# A nanobody against a Corchorus proteinase inhibitor

Our target was proteinase inhibitor I13, potato inhibitor I, from Corchorus.

Target sequence: MSSYQDGGKSSCQETVVEKEETVKENRDFDDGKKRSWPELKGENVEIAKATILKERPDVYVVVLPEGAPWTMDYRSNRVRLAVNEKDQVVNVPVIG

Starting nanobody, numbered sequentially like the target: EVQLVESGGGLVQAGGSLRLSCVASGIILSPDYVAWYRQPPGNERDWVATIEGGEPHYADSVKGRFTVSRDNAKNTLYLQMNSLEPEDTATYYCWDSDAIIWGQGTLVTVSS

Predicted structure:
């Protein structure tokens, strides 16, 4: 039962910066390929998905409705998009 | 032509069970992300359960009572709902990541 030794304390309150740094440091080797699409935040979801797959055909895209919880796992070939009711991407798409 | 059709809703007594189905047509159900959501009357849509990468995940309010599953041969996503409570009353929708669409919903009413 050690999965929750922290008891939901600071681990759930970890700063976004600390989590991002830890996650990036534990990822696959950086091969110089694009891993983030800040320009697609606010874009139509179909356009965003098509753009990501055109630039990185080796990834798969998961589209979730805004407000859906995300799993805490990391996948080196997944890009997640959250979409609002206006079909707009509300997050910065990144590999993870 | 691409659509998701939910069914299996109805009126049920508290403590009862229902099994919802979501059949996809015009597309195969996403292997990556499919989900159930629900919208209680007069409220916003809430997440219920997801299958992502073959792994099920559940909202805390339904853990231990609801089971999400899929049958790929029938292109169908299921939600088995046991020990229903009046708070489970809602229209239930399925979501498919590849089609990026909602189904039309199926109404579940749990009477006390």
């Amino acid at each position: 039962m050690s999965s929750y030794q922290d008891g939901g304390k600071s681990s759930c309150q970890e700063t976004v910066v600390e989590k991002e740094e830890t996650v990036k440091e534990n990822r696959d080797f950086d091969d110089g390929k694009k891993r983030s699409w800040p320009e697609l935040k606010g874009e139509n979801v179909e356009i965003a998905k098509a753009t990501i797959l055109k630039e990185r055909p080796d990834v798969y895209v998961v589209v979730l409705p805004e407000g859906a919880p995300w799993t805490m796992d990391y996948r080196s070939n997944r890009v997640r998009l959250a979409v609002n009711e206006k079909d707009q991407v509300v997050n910065v798409p990144v590999i993870g | 032509e691409v659509q998701l059709v939910e069914s299996g809703g109805g009126l049920v007594q508290a403590g009862g069970s229902l099994r919802l189905s979501c059949v996809a047509s015009g597309i195969i159900l996403s292997p990556d992300y499919v989900a159930w959501y629900r919208q209680p009357p007069g409220n916003e849509r809430d997440w219920v359960a997801t299958i992502e990468g073959g792994e099920p995940h559940y909202a805390d309010s339904v853990k231990g009572r609801f089971t999400v599953s899929r049958d790929n041969a029938k292109n169908t996503l299921y939600l088995q709902m046991n020990s229903l409570e009046p708070e489970d009353t809602a229209t239930y929708y399925c979501w498919d990541s590849d089609a990026i669409i909602w189904g039309q919903g199926t109404l579940v009413t749990v009477s006390s």

All the structures and binding effects here were computed rather than measured.

## The CDR loops

The first step made Asp32→Phe and Tyr33→Arg in CDR1, and His57→Phe in CDR2. On the target, the aspartate had touched Tyr60, the tyrosine Val62 and Leu64, and the histidine Thr71. The binder's predicted grip loosened greatly. The new side chains kept those partners, and binder Asp98 gained a backbone hydrogen bond with target Lys49, but binder Trp95 lost target Val83. One possible cost was placing a charged arginine against hydrophobic side chains.

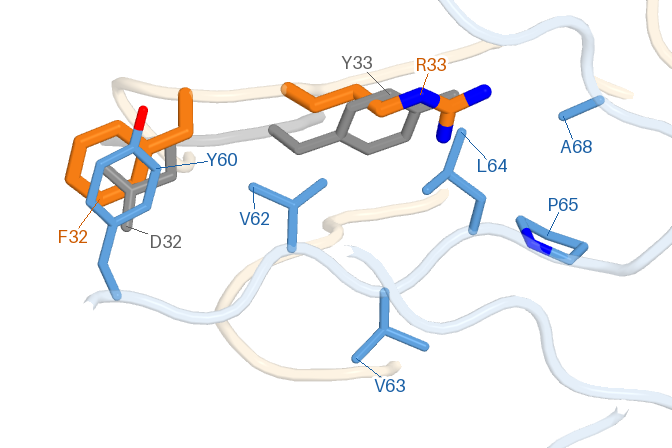
Tyr33→Arg and Asp32→Phe near target Tyr60, Val62 and Leu64, with old side chains gray, new ones orange and target residues blue. Only one of the repeated predictions is pictured each time, with dashes for its possible hydrogen bonds; the text goes by what most predictions agree on, which may be fewer bonds.

Back on the starting design came Trp95→Val and Ser97→Val in CDR3. Both old residues had hydrogen-bonded to the backbone of target Val63, and the tryptophan had covered target Val63, Pro65 and Val83. Adding these edits was expected to make binding far weaker. No reliable bound arrangement emerged, so we can only suspect that it mattered that valine side chains cannot form hydrogen bonds.

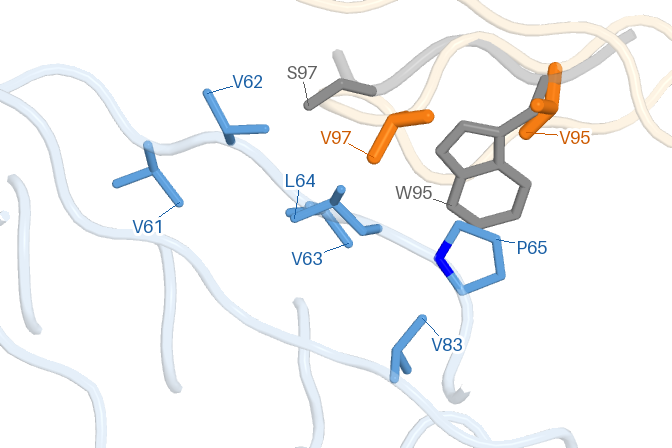
Trp95→Val and Ser97→Val, laid onto the earlier pose, near target Val63, Pro65 and Val83.

Next, Glu52→Ile and Gly53→Leu in CDR2 joined Ser97→Gln. The glutamate had formed a salt bridge with target Arg78, the glycine had grazed target Arg75, and the serine had bonded to target Val63. Predicted affinity fell sharply. The model could not place this variant with confidence, leaving the lost charge pair as just one candidate explanation.

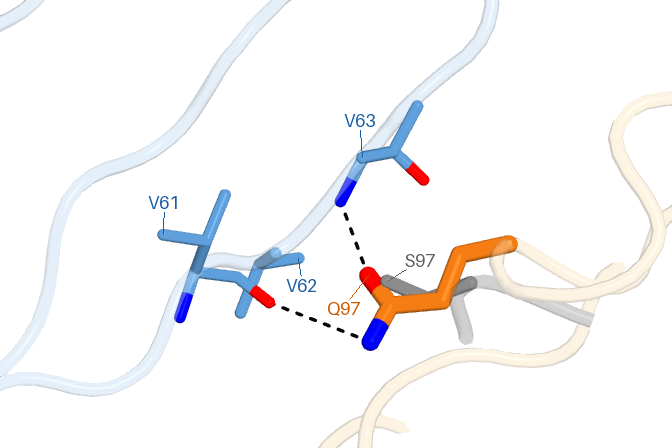
Ser97→Gln beside target Val61, Val62 and Val63.

Then came Ser97→Asp and Asp98→Ser in CDR3, where the serine had held the backbone of target Val63 and the aspartate had paired with target Lys49. Versus the start, still the best design so far, this was probably the weaker binder. Asp97 kept the hydrogen bond and added packing, but Ser98 made no lasting contact. Losing the salt bridge may have outweighed new contacts elsewhere with target Tyr60 and Thr71.

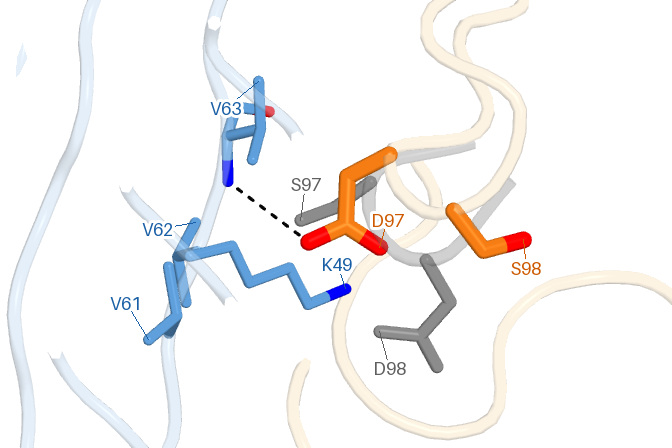
Ser97→Asp and Asp98→Ser with target Lys49 and Val63.

## CDR2 and the target loop around Thr71

The following step altered the binder by Gly53→Leu and His57→Tyr, replacing a faint contact with target Arg75 and a ring resting on target Thr71. The modelled grip tightened, and this became the best design so far. In a shifted pose, Leu53 lay against target Tyr60, while Tyr57 kept Thr71 and hydrogen-bonded to Arg75. Binder Glu52 also gained a hydrogen bond to Tyr60. Leucine offered a nonpolar surface where glycine had none, and tyrosine a far-reaching hydroxyl, so either or both could have helped.

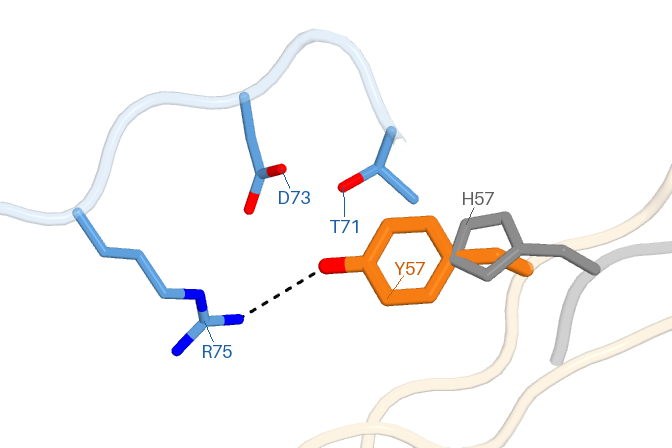
His57→Tyr with target Thr71, Asp73 and Arg75.

Onto that design went Tyr33→Thr, Tyr57→Arg and Ser97→Thr. Their old target partners were, in turn, Val62 and Leu64, Thr71 and Arg75, and the Val63 backbone. These edits were predicted to make binding much weaker. Thr97 kept its bond, but Thr33 lost Leu64, and binder Asp32 left target Tyr60. Arg57 formed a salt bridge with target Asp73 while sitting close to the positive Arg75, so repulsion may have offset the attraction.

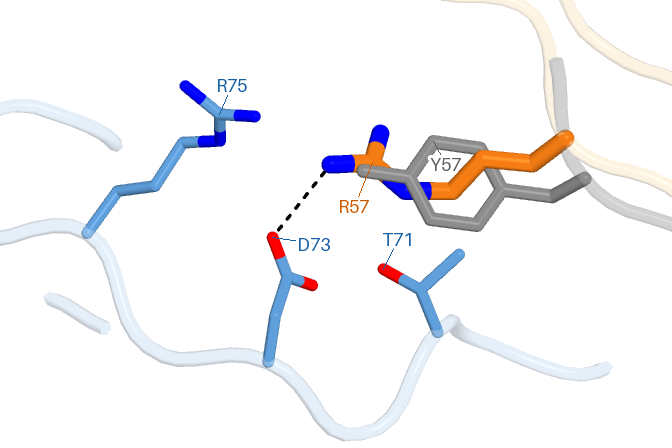
Tyr57→Arg with target Thr71, Asp73 and Arg75.

Another step combined Leu53→Tyr, Tyr57→Thr and Ser97→Gln. The leucine had met target Tyr60, the tyrosine target Thr71 and Arg75, and the serine target Val63. Computed affinity dropped steeply. Tyr53 and Gln97 kept their partners, but Thr57 had no stable contact, and binder Asp32 again left Tyr60. Threonine was plausibly too short to reach the target loop, though that alone need not explain so large a loss.

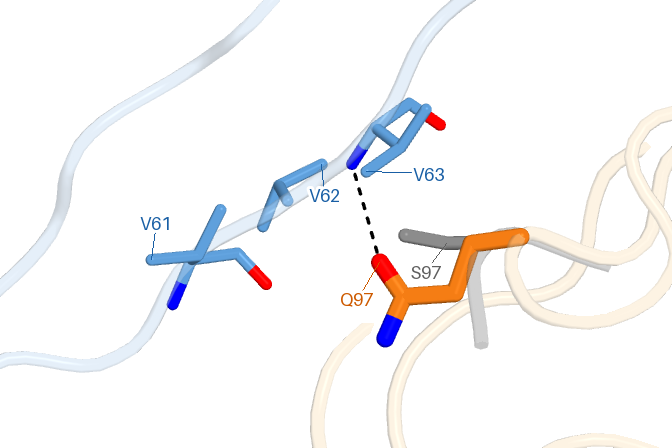
Ser97→Gln alongside target Val61, Val62 and Val63.

With Glu52→Tyr and Leu53→Phe, both old residues had contacted target Tyr60, and the glutamate had also paired with target Arg78. Against the best design so far, this was probably a far weaker binder. Its placement was uncertain. Perhaps adjacent rings crowded the site, or the arginine was left wanting an acidic partner.

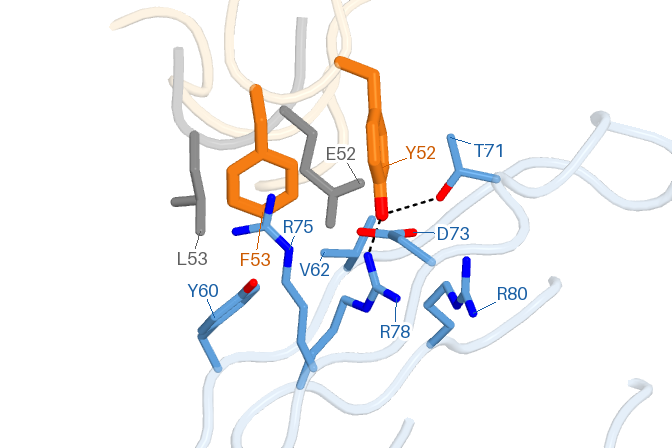
Glu52→Tyr and Leu53→Phe near target Tyr60, Arg75 and Arg78.

## The target strand from Val62 to Pro65

Now consider Tyr57→Asn with Trp95→Val. The tyrosine had engaged target Thr71 and Arg75, while the tryptophan had bonded to target Val63 and spread across it and target Leu64, Pro65 and Val83. The predicted grip stayed about as it was, and the edits were not carried forward. Both new residues only brushed the target. But the pose shifted: in the binder's framework, Tyr37 moved from target Pro65 to Pro69, hydrogen-bonding to its backbone, and Trp47 moved from Pro69 to Thr71. That rearrangement may have compensated for the smaller side chains.

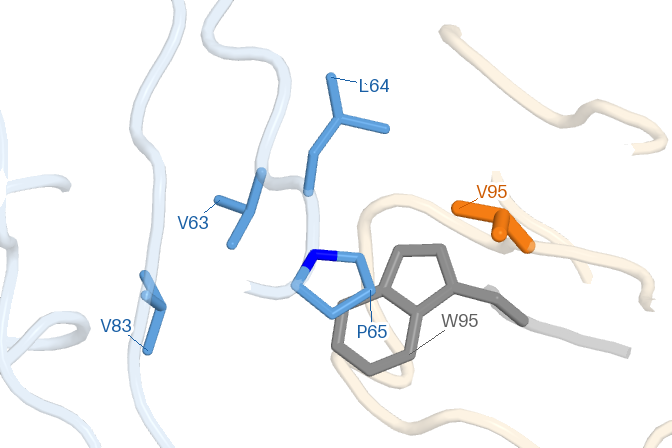
Trp95→Val with target Val63, Leu64, Pro65 and Val83.

In CDR3, Ser97→Tyr and Ile100→Met replaced the serine bonded to target Val63 and an isoleucine nestled against target Val45 and Val63. Together they were expected to weaken binding greatly. There was no dependable structure to inspect, but a bulky tyrosine may have fitted poorly so near the target's backbone.

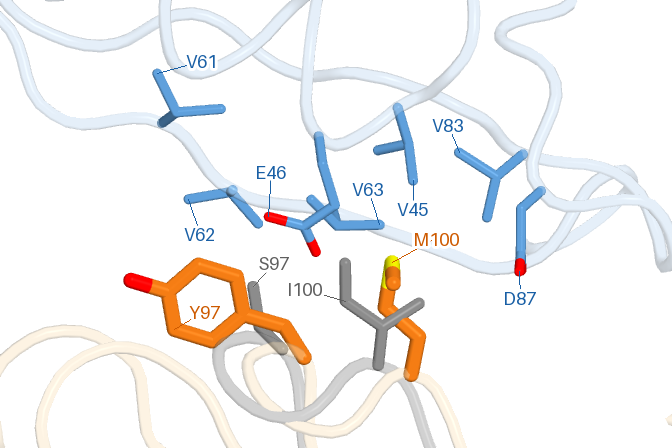
Ile100→Met and Ser97→Tyr near target Val45 and Val63.

The next edits were Tyr33→Phe, Leu53→Phe and Tyr57→Trp. On the target, the old residues had touched Val62 and Leu64, Tyr60, and Thr71 and Arg75, respectively. Modelled affinity declined. All that packing survived, but Trp57 made no hydrogen bond to Arg75. The missing bond may have contributed, as may the extra bulk at binder position 53.

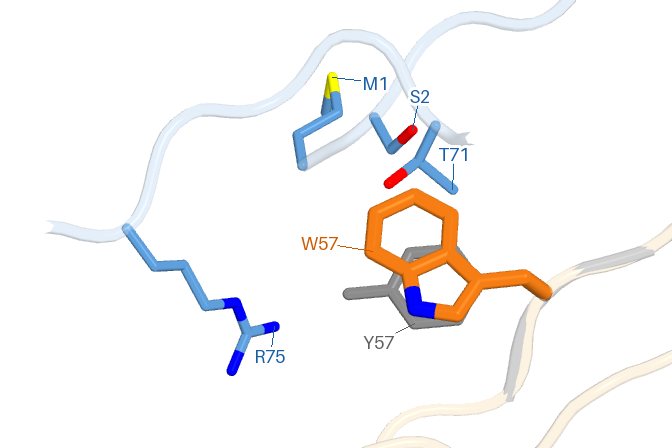
Tyr57→Trp near target Thr71 and Arg75, with the old binder laid onto the new pose.

Tyr33→Ile, Glu52→Ile and Ile100→Tyr then changed every CDR at once. The tyrosine had rested on target Val62 and Leu64, the glutamate had bonded to target Tyr60 and Arg78, and the isoleucine had met target Val45 and Val63. Versus the best design so far, this variant was probably much the weaker binder. No trustworthy pose was found to explain why, though removing the glutamate's charge was again a suspect.

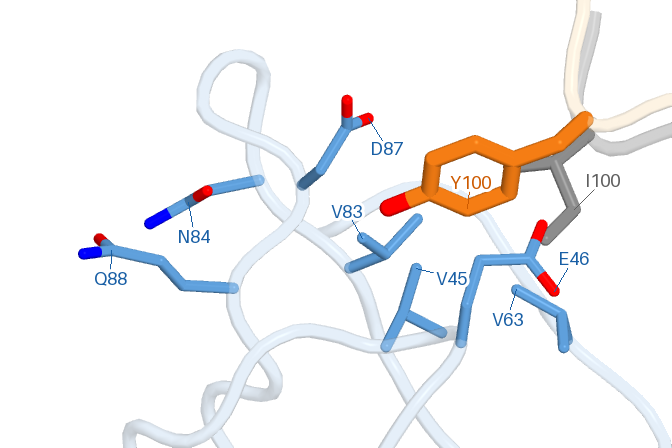
Ile100→Tyr, laid onto the earlier pose, near target Val45, Val63 and Val83.

## Around target Tyr60 and Arg75

The binder was next altered by Asp32→Tyr in CDR1 and Gly54→Glu in CDR2. The aspartate had leaned on target Tyr60, and the glycine had no regular partner. The computed grip tightened, and both edits joined the best design so far. Tyr32 still met Tyr60, while Glu54 made no lasting contact. An aromatic ring may have suited that neighbour better than a carboxylate, but the unchanged partners did not reveal which edit helped.

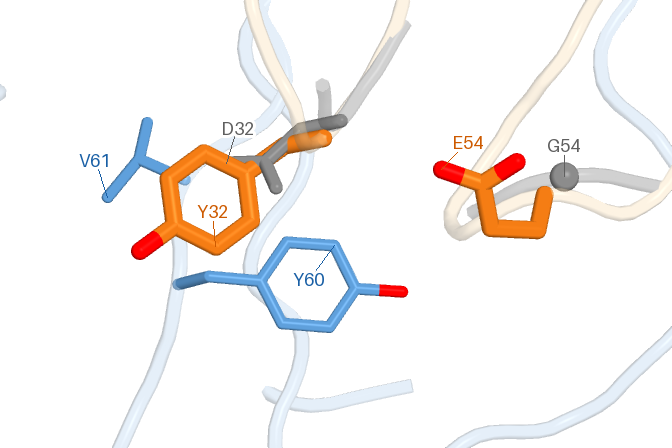
Asp32→Tyr and Gly54→Glu with target Tyr60 and Val61.

From there, Tyr33→Ser in CDR1 came with Glu55→Asp and Pro56→Thr in CDR2. The tyrosine had covered target Val62 and Leu64, the glutamate had skimmed target Arg75, and the proline had no consistent contact. Adding these was predicted to make binding tighter, and all were kept. The pose shifted, Ser33 retained only Val62, and both Asp55 and binder Glu52 formed salt bridges with Arg75. Perhaps removing a bulky ring and a rigid proline let CDR2 bring its acids up to the arginine.

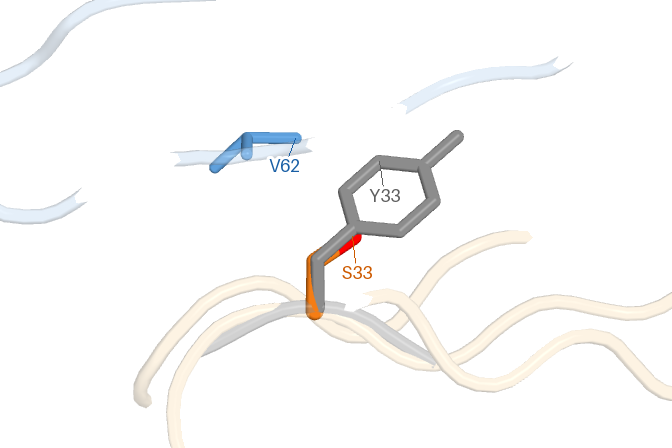
Tyr33→Ser beside target Val62, with the old binder laid onto the new pose.

That design received Asp55→Glu and Ser97→Asn, at the salt bridge to target Arg75 and the hydrogen bond to target Val63. Predicted affinity weakened. Yet Glu55 kept the bridge, and Asn97 bonded to the backbones of target Val61 and Val63 while touching target Val62. Binder Asp98 did lose a backbone hydrogen bond with target Lys49, but the contacts offered no clear explanation.

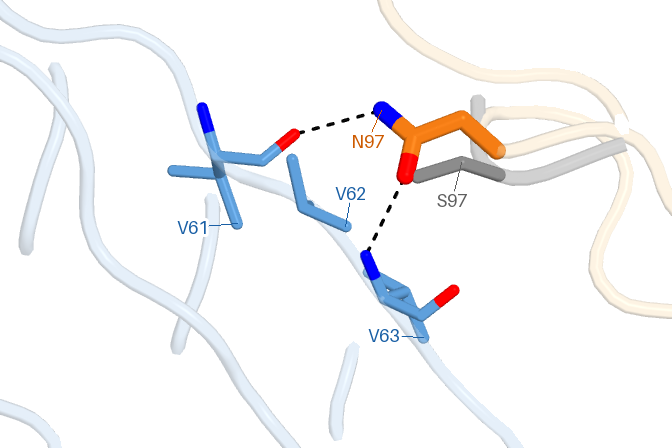
Ser97→Asn with target Val61, Val62 and Val63.

Tyr32→Leu and Leu53→Phe changed CDR1 and CDR2 residues that had both pressed against target Tyr60. Compared with the best design so far, this was probably a far weaker binder. The pose moved, and although Phe53 stayed on Tyr60, Leu32 merely grazed target Val61. The site may have preferred the ring on CDR1 and the leucine on CDR2 to the reverse.

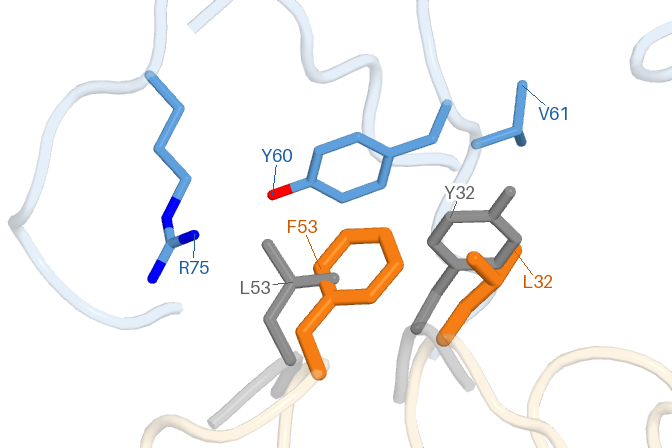
Leu53→Phe and Tyr32→Leu near target Tyr60, Val61 and Arg75.

Then Glu52→Asp and Tyr58→Arg in CDR2 accompanied Ser97→Ile. The glutamate had engaged target Tyr60, Arg75 and Arg78, the tyrosine had no settled partner, and the serine had bonded to target Val63. The predicted grip loosened drastically, and the binding geometry was unresolved. Aspartate kept the charge but may have lacked the reach, while isoleucine offered no hydroxyl.

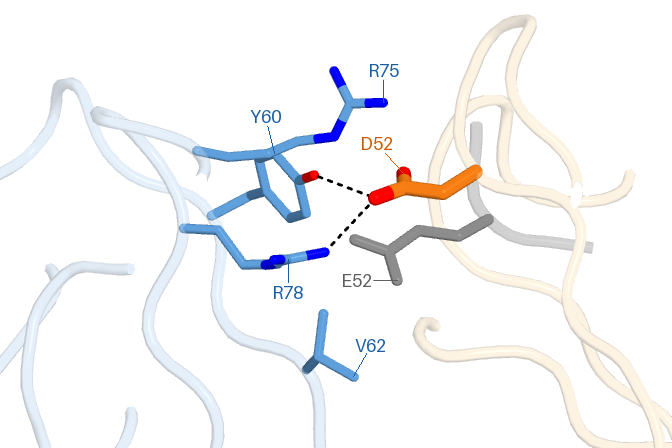
Glu52→Asp with target Tyr60, Arg75 and Arg78.

Tyr57→Arg and Trp95→Met replaced the CDR2 ring at target Thr71 and Arg75 and the CDR3 ring over target Val63, Leu64, Pro65 and Val83. These edits were expected to make binding far weaker. The model settled on no convincing pose, so renewed repulsion from Arg75 remained only a guess.

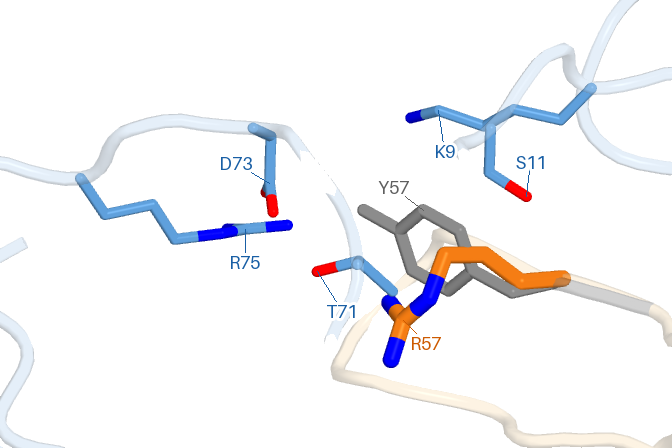
Tyr57→Arg, laid onto the earlier pose, near target Thr71, Asp73 and Arg75.

## The whole interface

The best design overall carried Asp32→Tyr, Tyr33→Ser, Gly53→Leu, Gly54→Glu, Glu55→Asp, Pro56→Thr and His57→Tyr. It was predicted to bind far better than the start, with a confidently modelled interface.

Final sequence: EVQLVESGGGLVQAGGSLRLSCVASGIILSPYSVAWYRQPPGNERDWVATIELEDTYYADSVKGRFTVSRDNAKNTLYLQMNSLEPEDTATYYCWDSDAIIWGQGTLVTVSS

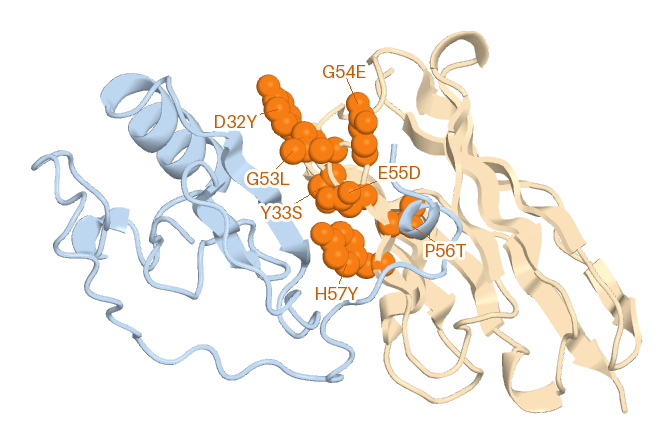
The final complex, with the target pale blue, the binder pale orange and side chains that differ from the start as orange spheres.

So what did this target want? Since edits always came in groups, the lessons for single positions are inferences. Facing target Arg75 and Arg78, the predictions favored acids, namely binder Glu52 and Asp55. Around target Tyr60, they favored the ring of binder Tyr32 and the aliphatic Leu53. Binder Tyr57 suited the target loop, combining packing on Thr71 with a hydrogen bond to Arg75.

Along the target's hydrophobic strand, they favored the original CDR3: small, polar Ser97 at the backbone of target Val63, nonpolar Trp95 and Ile100 over the nearby side chains, and Asp98 near target Lys49. Framework Tyr37, Trp47 and Trp102 supplied rings against target Pro65 and Pro69. Bulk was not always needed, since serine served at binder position 33, and valine at 95 was tolerated once, in a shifted pose.

The predictions argued against arginine at binder position 57, aromatic rings at 53, and replacing Glu52, Ser97 or Ile100. Every variant with such an edit fared worse, even when it gained contacts.